# Fitting a Helical Minibinder to Ribosomal Protein uL18

The chosen site on large ribosomal subunit protein uL18 posed a problem of mixed chemistry. Its strands exposed aromatic and aliphatic side chains, while the neighboring helix and loops were rich in arginine. A 71-residue minibinder had to cover the nonpolar groups without stranding the charged ones. All structures and binding effects described here were predicted by computation, not measured.

Target sequence: MARKGREQMRKIRHKRVRKGVAGTAERPRLCVYRSLRHIIVQAIDDDAGVTLAYASSLEEDVNGGGAVIGAKEIGKRIAERLKEKGITQVVFDRGGYRYAGRVAALANSAREGGLQF

Starting binder: QIDEEELLTDGFKVATRYFLEQGKEKNPEKLARMRALLYRLIKEFKRVREQGGDLDPVIEILVEFLRLVQQ

A model of the two together, with the target as the first chain:
Amino acid sequence: MARKGREQMRKIRHKRVRKGVAGTAERPRLCVYRSLRHIIVQAIDDDAGVTLAYASSLEEDVNGGGAVIGAKEIGKRIAERLKEKGITQVVFDRGGYRYAGRVAALANSAREGGLQF
Amino acid sequence: QIDEEELLTDGFKVATRYFLEQGKEKNPEKLARMRALLYRLIKEFKRVREQGGDLDPVIEILVEFLRLVQQ
């Protein structure tokens, strides 16, 4: 498990480097996943293998749930949370989703919140 | 395909952090919850990969896991 898991992580990390989306502690990867009812964004340090901050439509007071309004709110929240950690530069990874709808709303809101990508 | 591997890898990054720091967490109930959530996360990810379902339950479990490990 540990050796196989480490090898799999190395392969995926190399793939992200080739795509230009690998994250670091200083410039983490904003990674978005969405479903019918939910959306989550994580800020990932791919070198350390950890999530530095996250925000999701499952948090309290996210009006609109996983829809566009909720995506705007979690974009704002991830920007605030990263800025509290002194981080303003990120790599945006749309995770195979088109840059439209909820994904675009999240990204635009994060930029308005002060993240640079 | 890429999204499935990346979602699983992101889940495993949190789980790997948990296993590397296993000796630091002193609350056995929290450890048991972390293990149960990791198992559910892997199970639901495999279901979505194999059967195509929606990611609702995967995201729900991931959020619960992140809340727990980042307390």

The binder met the target through helix 1, helix 3 and the loop preceding helix 3. Each mutant was built from, and compared with, the best design so far, called the working design.

## 1. An aspartate in helix 1

In the model, D10→I/R17→L/L55→M made the binder far less sticky toward the target. No reliable pose emerged. D10 had formed salt bridges with target R16 and R29, which isoleucine cannot do. That loss was a plausible cause, although the accompanying mutations may have contributed.

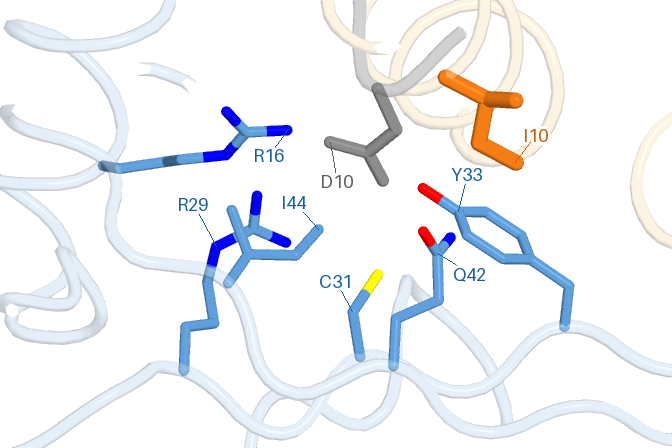
D10→I is overlaid on the earlier pose near target R16 and R29, with the old side chain gray, the new one orange and target residues blue. In every panel, a dashed line is a polar contact in that particular model; the text goes by what most predictions agree on, which may be fewer bonds.

## 2. The start of helix 3

The L55→F/D56→I/L66→V mutant was predicted to bind far more weakly than the working design, and its placement was uncertain. D56 had paired with target R37 and hydrogen-bonded to S35 and the L36 and R37 backbone. Isoleucine probably left that polar loop unsatisfied, though three changes shared the result.

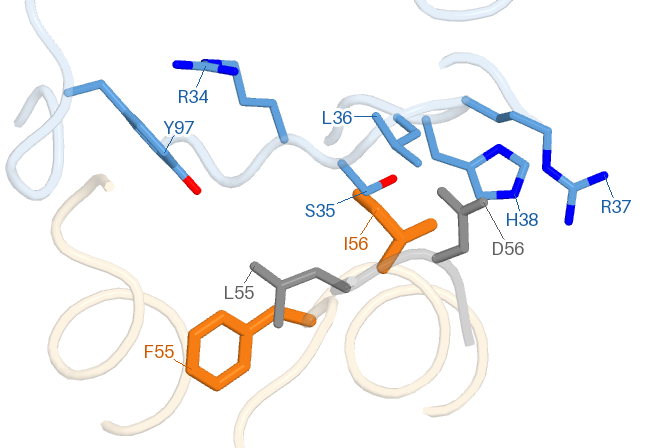
D56→I/L55→F is overlaid on the earlier pose beside target S35, L36, R37 and H38.

## 3. Two aromatic rings

When L55→W/I59→Y was introduced, the computed verdict on binding was impairment. W55 lost the leucine's contact with target S35. Y59 hydrogen-bonded to the target's R34 backbone but no longer lay against H38. Binder D54 and D56 also released the target's L36 backbone, suggesting that added bulk disturbed the fit.

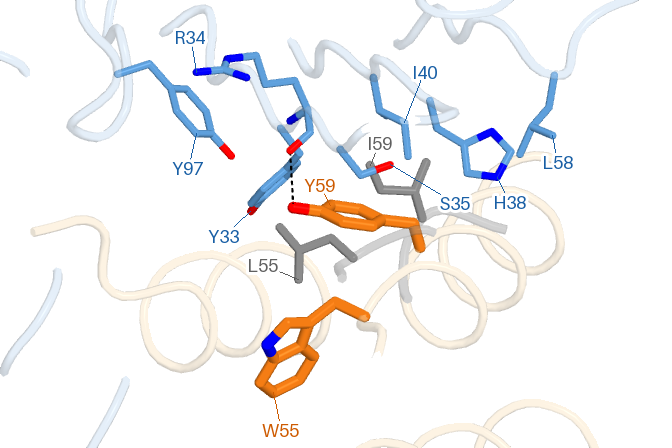
I59→Y/L55→W is shown with target Y33, R34, S35 and H38.

## 4. Changes in both helices

With I2→W/L7→M/V63→Q in place, the binder appeared in the model to match the working design. Q63 kept the valine's contact with target L58, reached Y54 and hydrogen-bonded to S56. However, the pose shifted, M7 lost the leucine's hold on target Y33, and W2 only grazed R10. Gains and losses may have cancelled.

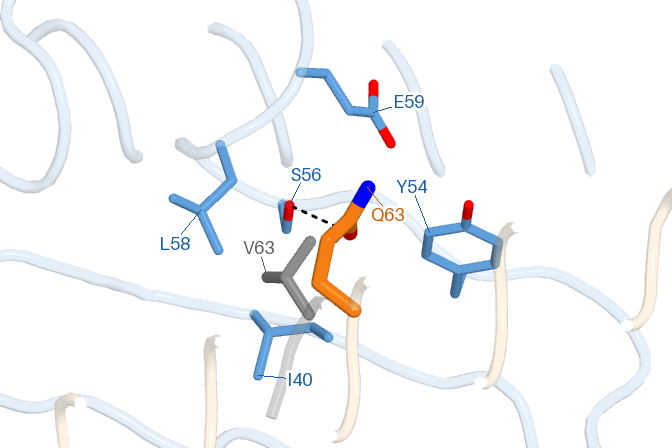
V63→Q is shown with target Y54, S56 and L58.

## 5. An amide over the strands

D3→N/R17→F/L66→N rendered the binder far less sticky in the prediction, with no dependable pose. D3 and R17 had made little or no contact, whereas L66 had rested on target Q42, T51 and Y54. A small polar amide would cover that patch poorly, making L66→N the likeliest suspect.

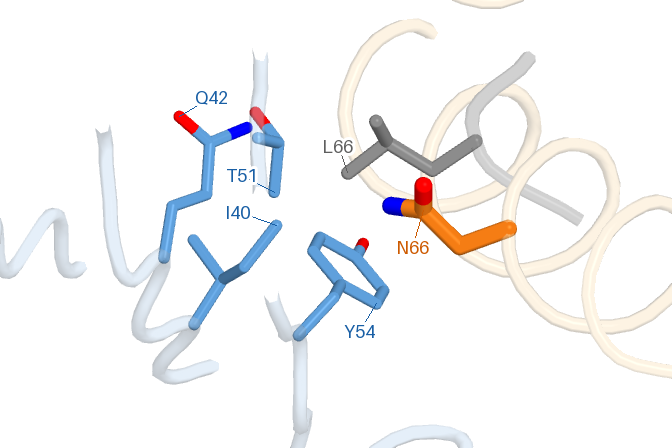
L66→N is shown with target Q42, T51 and Y54.

## 6. The edges of the interface

The L8→M/D54→Y/Q70→W mutant was expected to bind much more weakly and could not be placed reliably. D54 had hydrogen-bonded to the target's L36 backbone, and Q70 to that of T51. Large rings may have been unable to preserve those bonds, but neither mutation was tested alone.

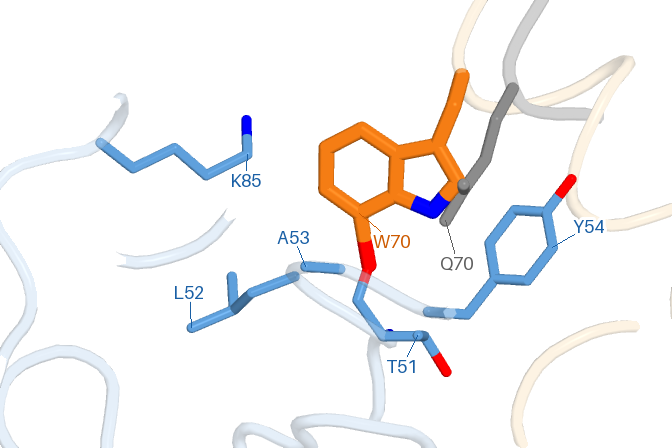
Q70→W is shown with target T51, A53 and Y54.

## 7. Larger nonpolar side chains

For L7→F/L62→M, the predicted verdict was essentially no change. F7 still lay against target Y33, though the backbone hydrogen bond to it disappeared, and M62 took over the leucine's contact with target I40. One nonpolar surface had apparently stood in for another.

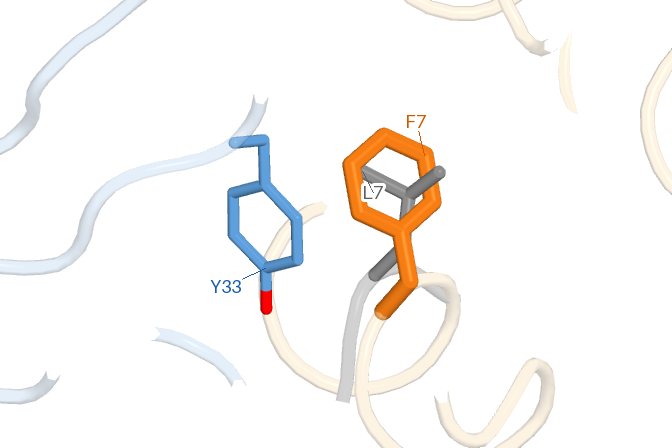
L7→F is shown with target Y33.

## 8. Bulk along helix 3

With D56→Y/I59→W/V63→Q, the modelled binder fell far short of the working design and had no trustworthy pose. Tyrosine removed the charge that had paired with target R37, while tryptophan probably crowded the space I59 had filled among Y33, H38 and I40. Q63 had been tolerated in mutant 4, which pointed toward the rings.

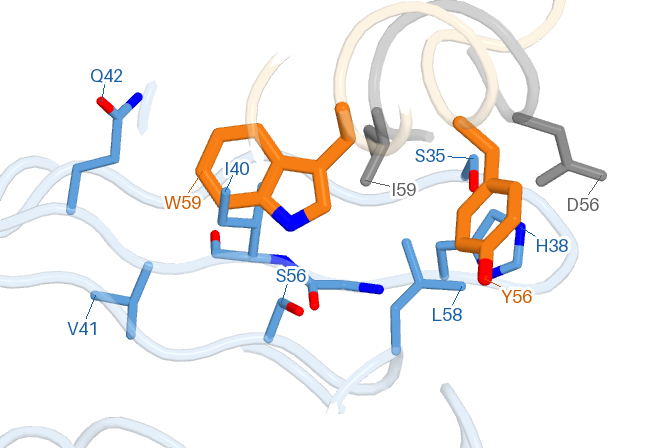
I59→W/D56→Y is overlaid on the earlier pose near target S35, H38 and I40.

## 9. A positive charge at position 7

L7→R left the binder's predicted stickiness about the same. Arginine retained the contacts with target Y33, reached Y97, formed a salt bridge with D93 and hydrogen-bonded to the V32 and D93 backbone. The cost of desolvating and ordering a long charged side chain may have offset these additions.

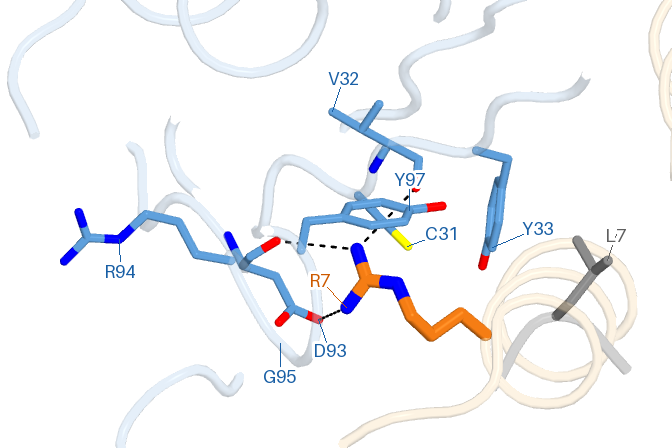
L7→R is shown with target V32, Y33, D93 and Y97.

## 10. Branching and bulk in helix 1

The L7→I/D10→W mutant was computed to bind far more weakly, with its position unresolved. Tryptophan could not replace the salt bridges to target R16 and R29. Because position 7 had accepted varied side chains, the lost carboxylate seemed the likelier cause, echoing mutant 1.

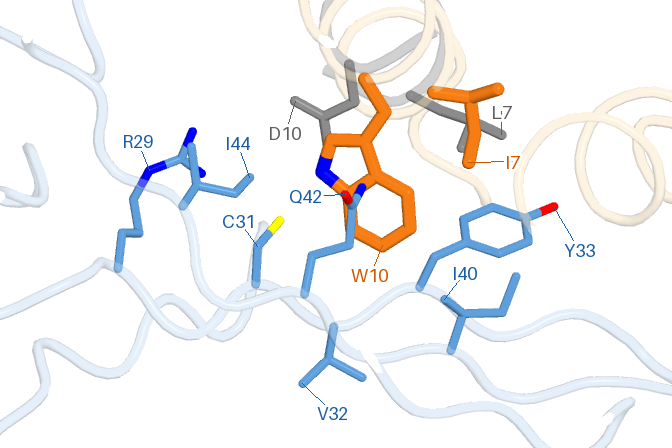
D10→W/L7→I is shown with target R29, Y33 and I44.

## 11. Two small polar groups

On introducing G11→N/L55→S, the predicted verdict was improvement, and this mutant became the working design. N11 hydrogen-bonded to target Q42, where glycine had made no steady contact. S55 merely brushed target Y33, R34 and S35, whereas leucine had rested on S35. Either the added bond or reduced crowding could have helped.

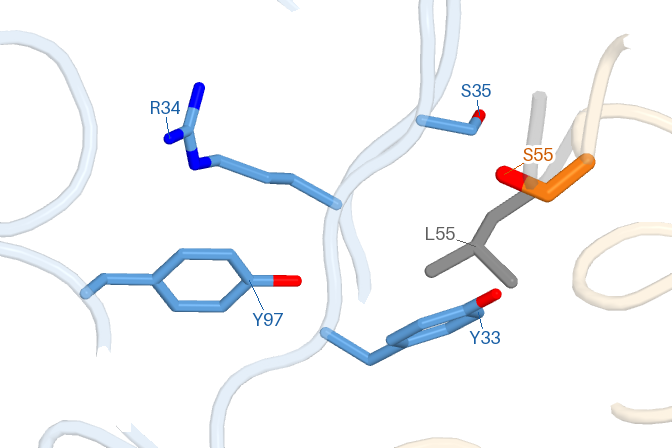
L55→S is shown with target Y33, R34 and S35.

## 12. A tyrosine and a methionine

With E6→Y/V58→M, the binder was predicted to match the working design, and neither mutation was kept. E6 had only skimmed target K15 and R16, and Y6 found no lasting partner. M58 loosened the valine's contact with target Y33, while binder F12 gained one, perhaps in compensation.

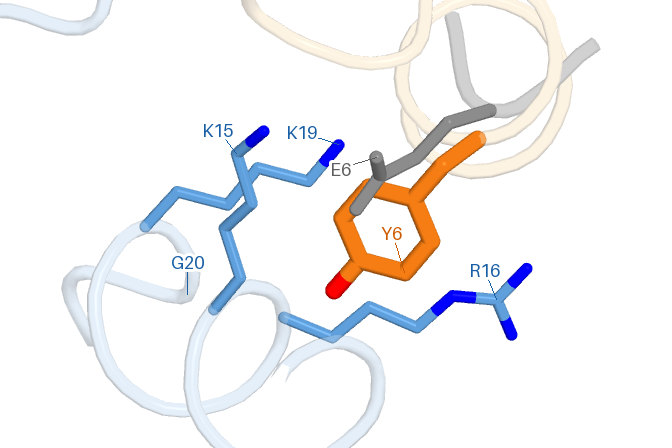
E6→Y is shown with target K15 and R16.

## 13. Near the amino terminus

E4→M made the modelled binder stickier and was carried forward. Glutamate had grazed target Y33, and methionine only grazed R34. The benefit therefore seemed indirect: binder D3 now packed against and hydrogen-bonded to target Y97, while D10 gained a hydrogen bond to Y33. Helix 1 may have seated more favorably.

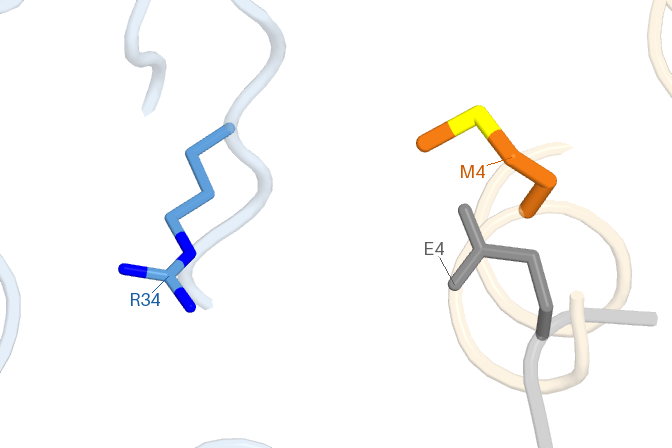
E4→M is shown near target R34, with the old binder overlaid on the new pose.

## 14. Length, flexibility and charge

The D10→E/D54→G/L62→R mutant was predicted to bind far more weakly, in a shifted pose. E10 preserved the salt bridges to target R16 and R29 but lost contact with Y33 and I44. G54 let go of target L36, and R62 scarcely reached I40, which leucine had covered. Keeping the charge at position 10 was insufficient in this combination.

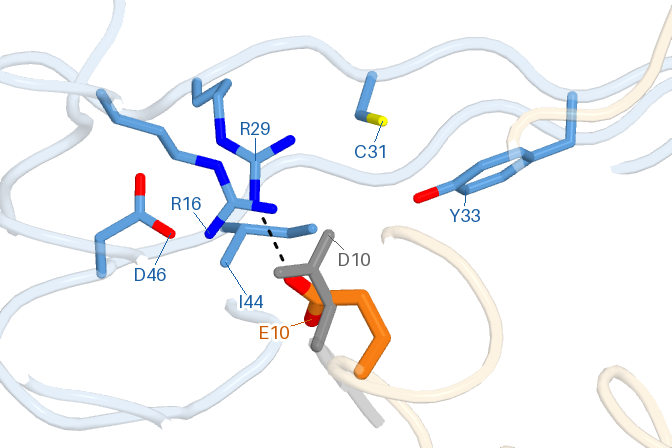
D10→E is shown with target R16, R29, Y33 and I44.

## 15. A shorter side chain at position 59

When I59→A was introduced, the computed verdict was impairment. Alanine still touched target Y33 and H38 but lost R34, S35 and I40. The pose shifted, and binder D3 left target Y97. This lone mutation suggested that isoleucine's bulk helped fix the binder's position.

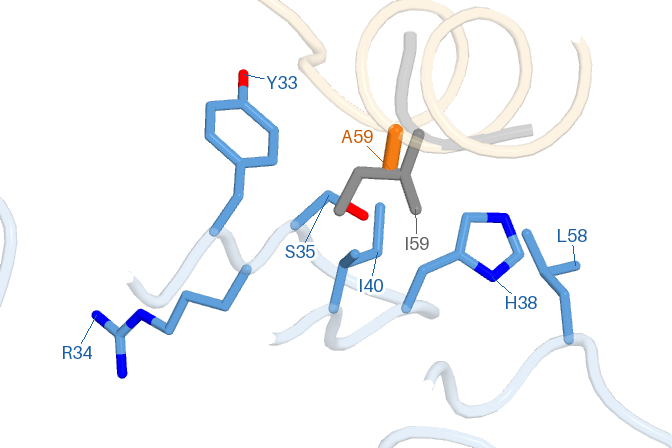
I59→A is shown with target Y33, R34, S35, H38 and I40.

## 16. A phenylalanine and two methionines

With L7→F/L8→M/L62→M, the binder was predicted to outbind the working design and replaced it. F7 extended the leucine's packing from target Y33 to I40, which M62 no longer touched. Binder D3 and M4 also settled against Y33, while M8 had no steady target contact. Since L7→F/L62→M had been neutral earlier, the gain may have depended on M8, the intervening mutations, or both.

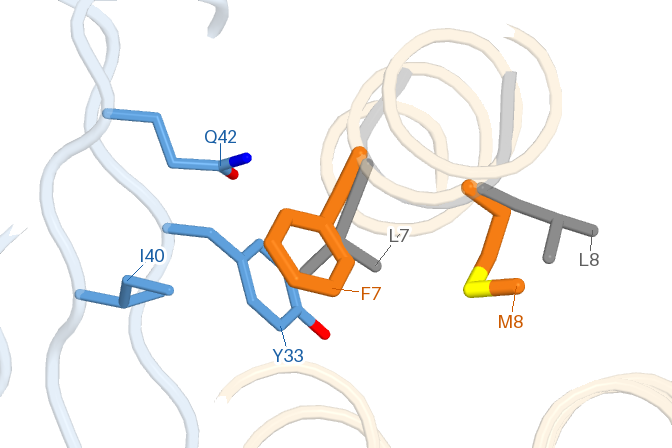
L7→F/L8→M is shown with target Y33, I40 and Q42.

## 17. A hydroxyl added and another removed

F7→Y/S55→L rendered the binder far less sticky in the model. Y7 hydrogen-bonded to target D93 but left I40, and L55 lacked the hydrogen bond that S55 had by then formed with target Y33. The pose shifted, detaching binder D3 from target Y33, G96 and Y97. Either mutation could have been responsible.

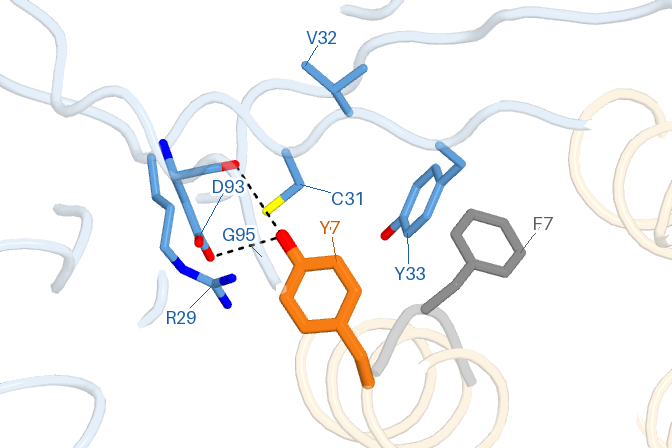
F7→Y is shown with target Y33, D93 and G95, with the old binder overlaid on the new pose.

## What the predictions favored

The best design was mutant 16, carrying E4→M/L7→F/L8→M/G11→N/L55→S/L62→M. It had a confidently modelled interface and was predicted to bind far better than the starting binder.

Final binder: QIDMEEFMTDNFKVATRYFLEQGKEKNPEKLARMRALLYRLIKEFKRVREQGGDSDPVIEIMVEFLRLVQQ

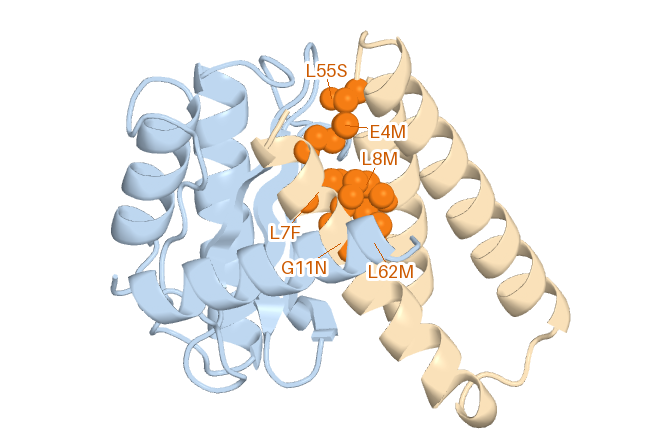
The final complex is shown with the target pale blue, the binder pale orange and the mutated side chains as orange spheres.

The predictions favored carboxylates facing the target's arginines: binder D10 against R16 and R29, and D56 against R37 and its loop. Between them, target Y33 and I40 were best served by a medium-sized nonpolar side chain, I59, joined in the final design by F7. Binder L66 covered target Q42, T51 and Y54. Methionine was favored over glutamate at position 4, and the small polar N11 and S55, introduced together, supplied hydrogen bonds to target Q42 and Y33.

The changes to avoid were shrinking I59 and, on the evidence of combined mutations, removing either carboxylate, placing large rings at positions 54 to 56 or 59, or replacing L66 with a smaller residue. Extra polar contacts did not by themselves raise predicted affinity, and the favored designs added them while preserving the charge pairs and the central packing.